# Interface mutations in a minibinder against a Herpetosiphon response regulator receiver protein

The target was a response regulator receiver protein from Herpetosiphon.

Target sequence: MSTIVAYVPDLMFGVRVRDVLQQLGYQALVADSLAAAQQALAPDLALLIVDLRGETTATSALVKAAKALDPNLPVLAFGSHVDVERQKAAREAGCDKVVANSKFSSDLPGLIATLVRQPSAS

Starting binder sequence: SEQEKEIERIKKQIRETVKKLKEKGLDPKILKQVEGNQKEILYYLSKSKEELKEFGVDLKGVIKFAKDFLSFIRKLLKELN

The two are predicted to dock like this:
Amino acid sequence: MSTIVAYVPDLMFGVRVRDVLQQLGYQALVADSLAAAQQALAPDLALLIVDLRGETTATSALVKAAKALDPNLPVLAFGSHVDVERQKAAREAGCDKVVANSKFSSDLPGLIATLVRQPSAS
Amino acid sequence: SEQEKEIERIKKQIRETVKKLKEKGLDPKILKQVEGNQKEILYYLSKSKEELKEFGVDLKGVIKFAKDFLSFIRKLLKELN
């Protein structure tokens, strides 16, 4: 079973992420704090999902820590489209895809399908 | 237009539901998140298609986001009753 870690402190998005991941058959570790998300990082995760609503330095550090641990880990970030600097910082930290909240909400299953990596051995 | 009427109806329903959640004593931390999401959705719904395209979003996606949010907050309200 492939594991997806998500840092999503917002209740609505957190419920959405947990439901979609469960429906798709992933083990979901949905954290509502950066400390919990950091502790859940491991090699061979299928995907990391990051809500950019938090403080930019801290969310960038989470992404950088994830990429340092596993450079091939796909990272999907989402946040407000009006905060161009947060989106830019997320891409610079190593996020593979950064989307607006509206795209994340409306197409999360499609984003996951596009981004998750195959398990190393089934 | 018909789409503009749908947008105004959704905006009204969101505002009314959030007001009821506040009146029913929704957890302040969760209410702050709901009000933040409300503010962002209403901001998007105030923009033209050209303005939304500049932000990398489209109106259809924004309307779906708004409908999903409305469904979520209505469910919260039912749980408080």
């Amino acid at each position: 079973m492939s594991t997806i870690v998500a840092y999503v402190p917002d209740l609505m998005f957190g419920v959405r992420v947990r439901d979609v991941l469960q429906q798709l058959g992933y083990q979901a570790l949905v954290a509502d704090s950066l400390a919990a998300a950091q502790q859940a990082l491991a090699p061979d995760l299928a995907l990391l999902i990051v809500d950019l609503r938090g403080e930019t330095t801290a969310t960038s550090a989470l992404v950088k820590a994830a990429k340092a641990l596993d450079p091939n880990l796909p990272v999907l970030a989402f946040g407000s489209h009006v905060d161009v600097e947060r989106q830019k910082a997320a891409r610079e930290a190593g996020c593979d895809k950064v989307v607006a909240n509206s795209k994340f909400s409306s197409d999360l299953p499609g984003l996951i399908a596009t981004l998750v990596r195959q398990p190393s051995a089934s | 237009s018909e789409q503009e009427k749908e947008i105004e109806r959704i905006k009204k329903q969101i505002r009314e539901t959030v007001k009821k959640l506040k009146e029913k004593g929704l957890d302040p931390k969760i209410l702050k998140q709901v009000e933040g999401n409300q503010k962002e959705i209403l901001y998007y719904l105030s923009k033209s298609k050209e303005e939304l395209k500049e932000f990398g979003v489209d109106l259809k996606g924004v309307i779906k986001f708004a409908k999903d949010f409305l469904s979520f907050i209505r469910k919260l309200l039912k749980e408080l009753n």

All structures and effects on binding described here were computed rather than measured.

## Positions facing target D10, S105 and H81

Round 1 introduced N37E in binder helix 2, and the predicted hold on the target became far looser. The asparagine had formed hydrogen bonds with target D10 and R53, whereas the glutamate variant could not be placed reliably on the target. A negative charge beside D10 was probably unfavorable, even with R53 nearby. The starting design was retained.

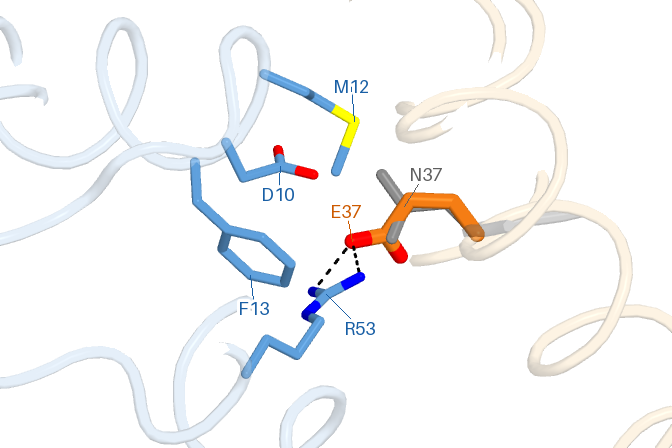
Binder mutation N37E, with the old side chain in gray, the new one in orange, and target D10, M12, F13 and R53 in blue. Throughout, dashed lines are the polar contacts of just the one model drawn; the description keeps to bonds found in a majority of the models.

In round 2, with N37H and F65V, predicted binding deteriorated relative to the starting design. Binder H37 kept the hydrogen bond to target D10, lost that to R53, and packed against D10, M12 and F13. In helix 4, F65 had spanned target M12, F13, N101, S102 and S105, but the smaller valine reached only S105 and S106. Binder V57 gained contact with target S102, while binder K64 left target S106. This round alone could not separate the mutations, and the pair was set aside.

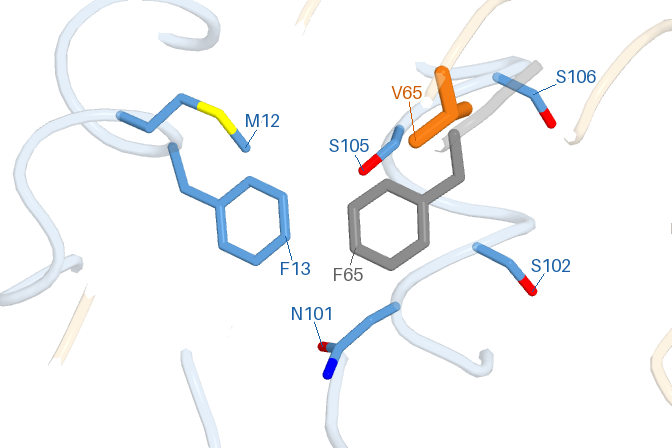
Binder mutation F65V with target M12, F13, N101, S102, S105 and S106.

Round 3 concerned F65D, which severely hurt modelled binding and was not kept. The contacts of the phenylalanine gave way to a complex too uncertain to interpret. Aspartate presumably could not replace an aromatic ring against nonpolar target M12 and F13, where burying a charge would be costly.

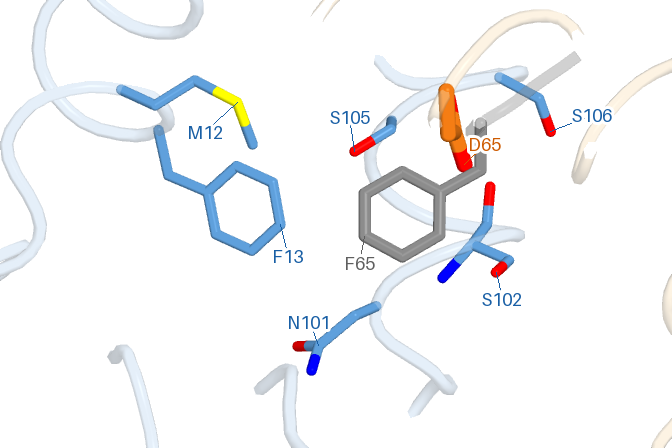
Binder mutation F65D with target M12, F13, N101, S102, S105 and S106.

The mutations in round 4 were Y43F and D68E, and the predicted hold was neither appreciably tighter nor looser. Binder Y43 had rested on target H81, whereas F43 only grazed V82. Binder D68 had scarcely reached target S105, but the longer glutamate formed a hydrogen bond to it and a salt bridge with R16. Binder K64 also gained a hydrogen bond to the backbone of target S106. The new polar contacts may have done little more than replace interactions with water. Neither mutation was retained.

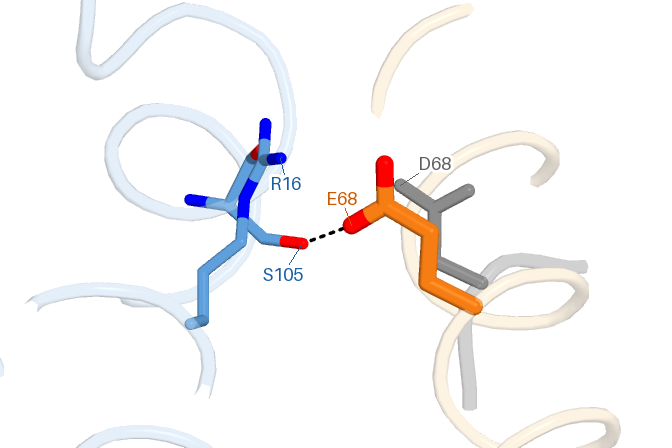
Binder mutation D68E with target R16 and S105.

For N37H with F55M in round 5, computed binding improved over the starting design. Histidine again preserved the hydrogen bond to target D10 and gave up R53 while packing against D10, M12 and F13. Its ring appeared well suited to a site where an acid adjoins nonpolar side chains. In helix 3, M55 lay against target H81, as F55 had. Neither mutation was isolated, although the comparison suggested that F65V had been the liability in round 2. This variant became the best design so far.

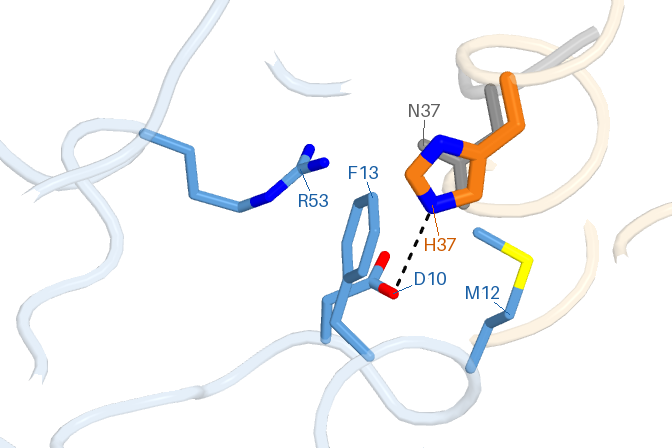
Binder mutation N37H with target D10, M12, F13 and R53.

Round 6 turned to M55Q, which left predicted binding essentially unchanged. Packing of the methionine against target H81 was replaced by a backbone hydrogen bond with the same residue, apparently an even exchange. The binder kept M55.

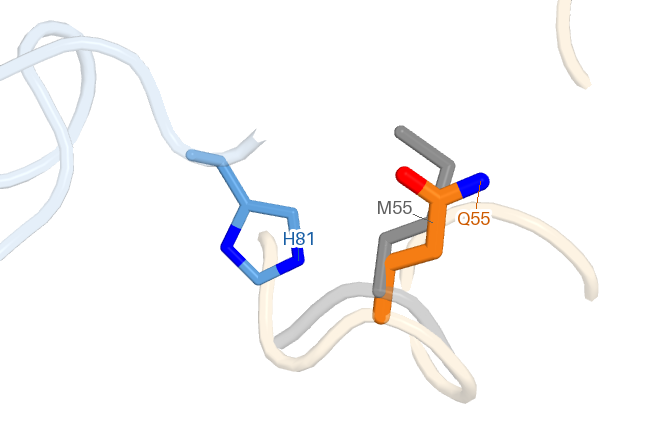
Binder mutation M55Q with target H81.

## Helix 4 against target L11, M12 and S106

Round 7 combined G61D and F72L, and the modelled hold was far looser than that of the best design so far. Binder G61 had only skimmed target S102 and S106, while aspartate packed against S102, K103 and S106 and formed a hydrogen bond to S106. Binder F72 had covered target L11 and M12, but leucine reached only M12. Binder Q33 also lost its hydrogen bond to the backbone of target P9. The losses around L11 offered a plausible explanation, and the pair was discarded.

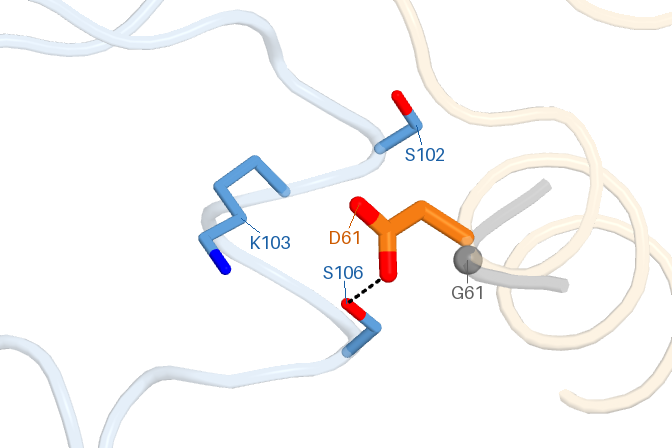
Binder mutation G61D with target S102, K103 and S106.

With Y43F and G61I in round 8, predicted binding persisted at about the same level. Binder Y43, by then only brushing target V82, gave way to a phenylalanine with no stable target contact. Binder I61 packed against target S102 and S106 and made a backbone hydrogen bond with S106, while binder E40 stopped packing against target N101. Position 61 thus seemed to have room for a side chain, but neither mutation was carried forward.

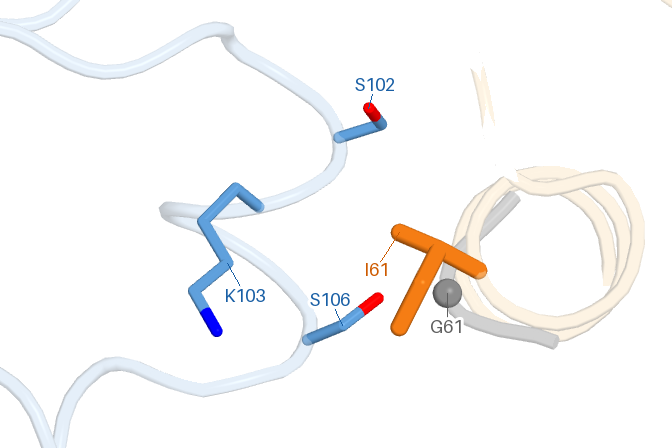
Binder mutation G61I with target S102, K103 and S106.

Round 9 examined Y43M and F72Y, which together greatly impaired computed binding and were dropped. Binder M43 lost the marginal contact with target V82, and Y72 held target M12 but not L11. A hydroxyl group may have been poorly accommodated on this nonpolar patch, although a contribution from Y43M could not be excluded.

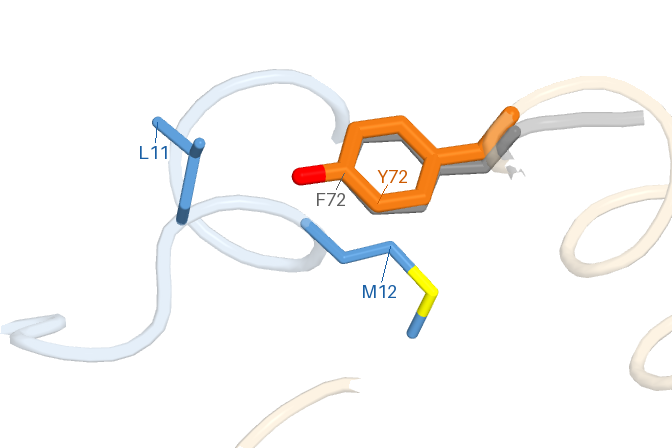
Binder mutation F72Y with target L11 and M12.

Round 10 paired D68L with F72Y, and the expected hold loosened sharply. Binder L68 packed against target S105, which aspartate had hardly reached, and this time Y72 retained both target L11 and M12. The contacts therefore did not explain the loss. The shared F72Y was the likeliest cause in this round and the previous one, though it was not tested alone. The pair was not kept.

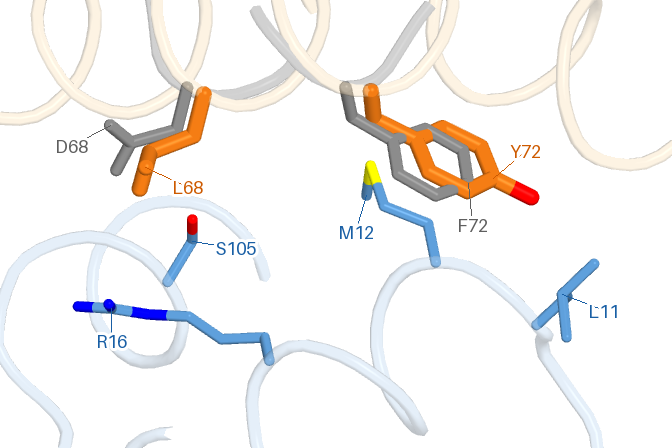
Binder mutations F72Y and D68L with target L11, M12, R16 and S105.

For V62K and F69R in round 11, predicted binding deteriorated greatly relative to the best design so far. Binder V62 had lightly touched target S102, and F69 had rested on target M12. The variant gave no dependable bound arrangement and was rejected. Replacing hydrophobic residues with long, positively charged ones may have disturbed the M12 contact, the packing of the binder's own helices, or both.

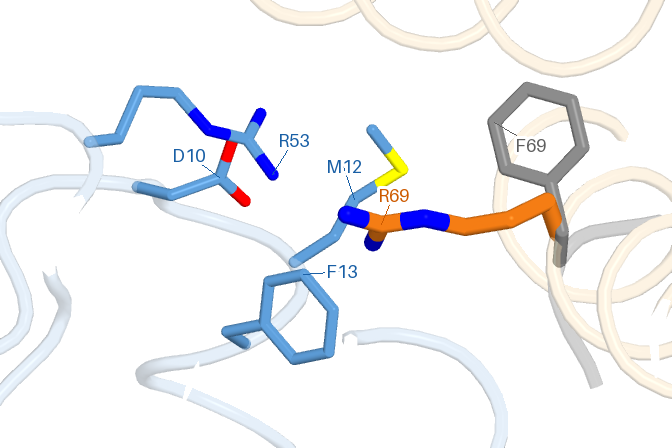
Binder mutation F69R with target D10, M12, F13 and R53.

## Contacts with target N101, H81 and L11

Round 12 addressed E40L and M55L, which substantially harmed modelled binding and were not adopted. Binder E40 had both packed against and hydrogen-bonded to target N101, and M55 had lain against target H81. The new contacts could not be assigned with confidence. A leucine side chain cannot form the hydrogen bond to N101, which may have mattered, but the branched residue at position 55 could also have contributed.

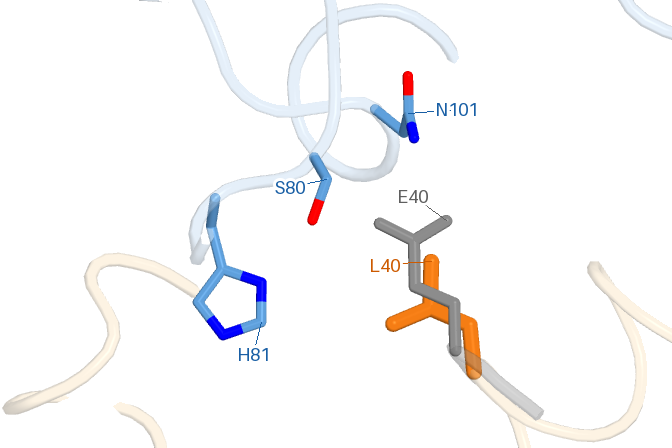
Binder mutation E40L with target S80, H81 and N101.

The only mutation in round 13 was I30R in helix 2, and it made the predicted hold much looser. Both side chains packed against target L11, so no lost contact accounted for the result. A charged group beside that leucine was probably a poor substitute for a compact hydrophobic one. The binder kept I30.

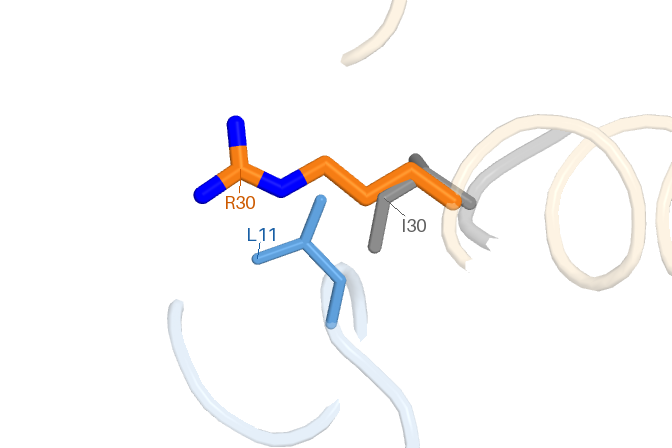
Binder mutation I30R with target L11.

With V57S and F72M in round 14, computed binding fell far below that of the best design so far. V57, in a binder loop, had contacted target H81, and F72 had covered target L11 and M12. No reliable complex emerged, and both mutations were discarded. Their effects were not separable, but leucine, tyrosine and methionine at position 72 had now all accompanied large losses, suggesting a specific preference for phenylalanine.

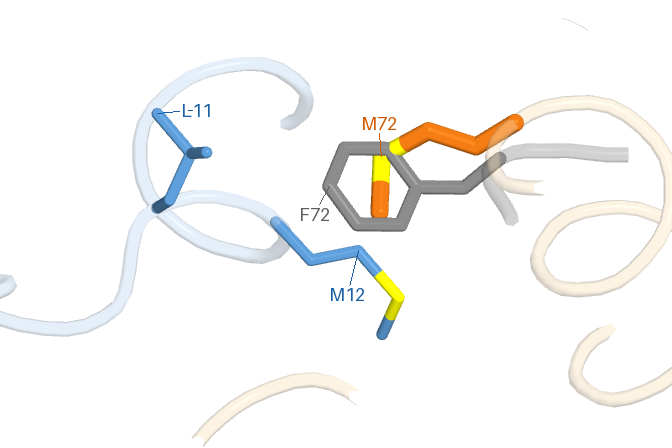
Binder mutation F72M with target L11 and M12.

## The surface around target K103, H81 and R16

Round 15 considered G61D alone, which helped predicted binding. As in round 7, aspartate replaced the glancing contacts of glycine with packing against target S102, K103 and S106 and a hydrogen bond to S106. A small acidic side chain plausibly suited these serines and the lysine better than isoleucine had. The result also implicated F72L in the loss in round 7. G61D joined N37H and F55M in the best design so far.

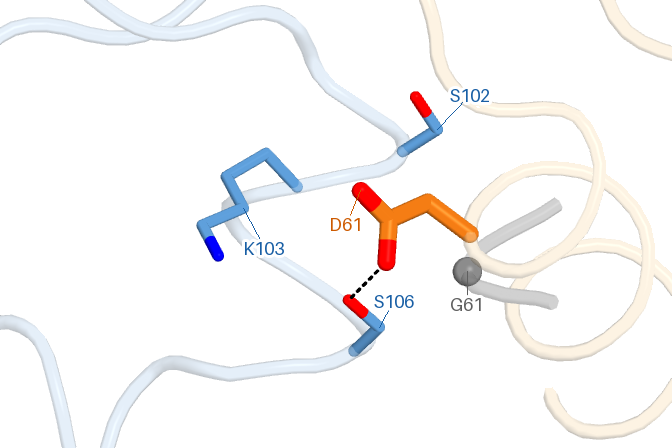
Binder mutation G61D with target S102, K103 and S106.

Round 16 introduced Y44D and D68Y, and the modelled hold became tighter. In helix 2, Y44 had by then only skirted target S80, H81 and V82, whereas aspartate packed against H81 and formed a hydrogen bond to it. Binder Y68 exchanged a faint contact with target S105 for packing against M12 and R16, both favorable partners for an aromatic ring. Binder M55 shifted from a backbone hydrogen bond with target H81 to packing against it. Either mutation could have supplied the gain, and both were carried forward.

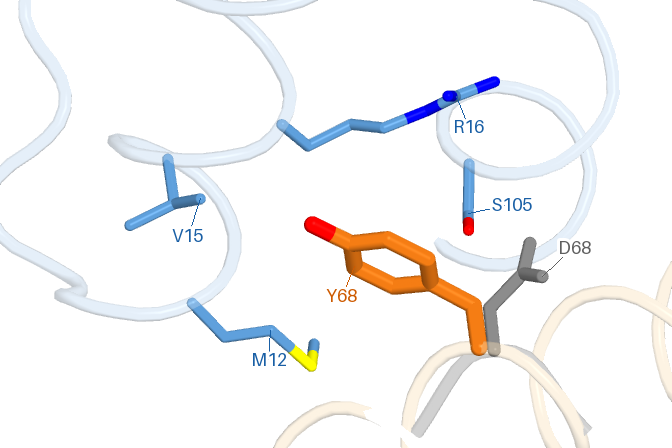
Binder mutation D68Y with target M12, V15, R16 and S105.

For V57Q and K64Y in round 17, predicted binding remained close to that of the best design so far. Binder Q57 stayed against target H81 and added a hydrogen bond to S102. Binder Y64 kept the lysine's contact with target S106, extended to S105 and formed a hydrogen bond to R16. Binder M55, however, no longer packed against target H81, which may have offset the additions. Neither mutation was retained.

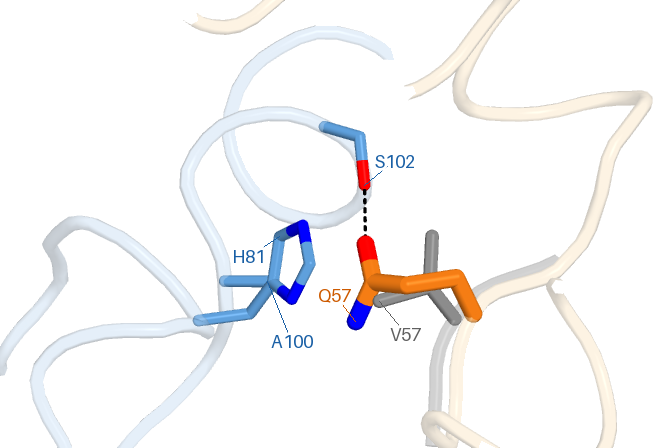
Binder mutation V57Q with target H81, A100 and S102.

Round 18 took up Q33L and Y68L, which hurt computed binding and were not kept. In helix 2, L33 still packed against target D10 but could not reproduce the glutamine's hydrogen bonds to the backbone of P9 and L11. Binder L68 lost the tyrosine's packing on target M12 and R16, only grazing R16 and S105. Packing of binder I30 on target L11 and of binder H37 on target D10 also disappeared. Either mutation may have been responsible.

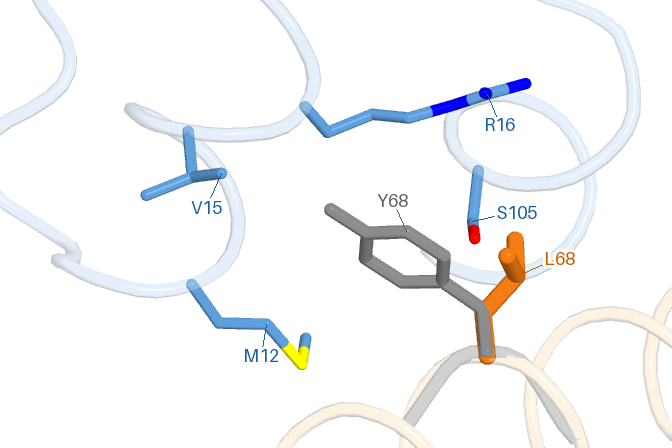
Binder mutation Y68L with target M12, V15, R16 and S105.

## The assembled interface

The best design overall came from round 16 and carried N37H, Y44D, F55M, G61D and D68Y. Its interface was modelled with confidence, and it was predicted to bind far better than the starting design.

Final binder sequence: SEQEKEIERIKKQIRETVKKLKEKGLDPKILKQVEGHQKEILYDLSKSKEELKEMGVDLKDVIKFAKYFLSFIRKLLKELN

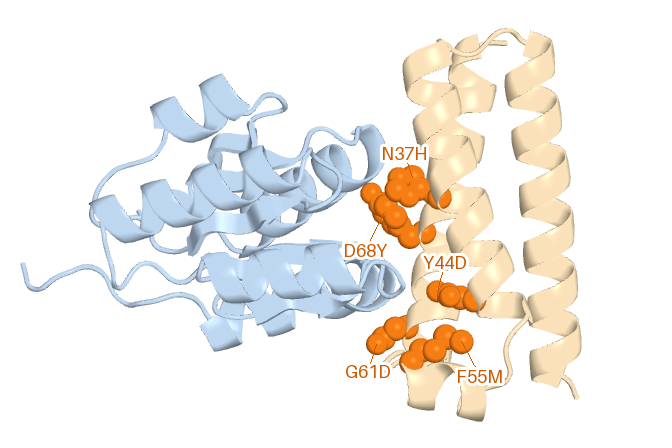
The final complex, with the target in pale blue, the binder in pale orange, and side chains that differ from the start as orange spheres.

The predictions favored a binder that covered target L11, M12 and F13 with hydrophobic side chains, namely isoleucine at position 30 and phenylalanines at 65, 69 and 72, with tyrosine at 68 extending the cover to target R16. Around this patch they favored hydrogen-bonding residues: binder Q33 for the target backbone at P9 and L11, H37 for target D10, E40 for target N101, D44 for target H81, and D61 for target S106 beside K103. Of the gains, only that from D61 was isolated. Binder positions 43, 55, 57 and 64 tolerated some substitutions, although extra hydrogen bonds did not reliably improve predicted binding.

The predictions argued against charged residues on the nonpolar patch, an acid at position 37 facing target D10, a small side chain at position 65, and each tested replacement of F72. On the weaker evidence of paired mutations, they also disfavored leucine in place of the binder's hydrogen-bonding Q33 and E40.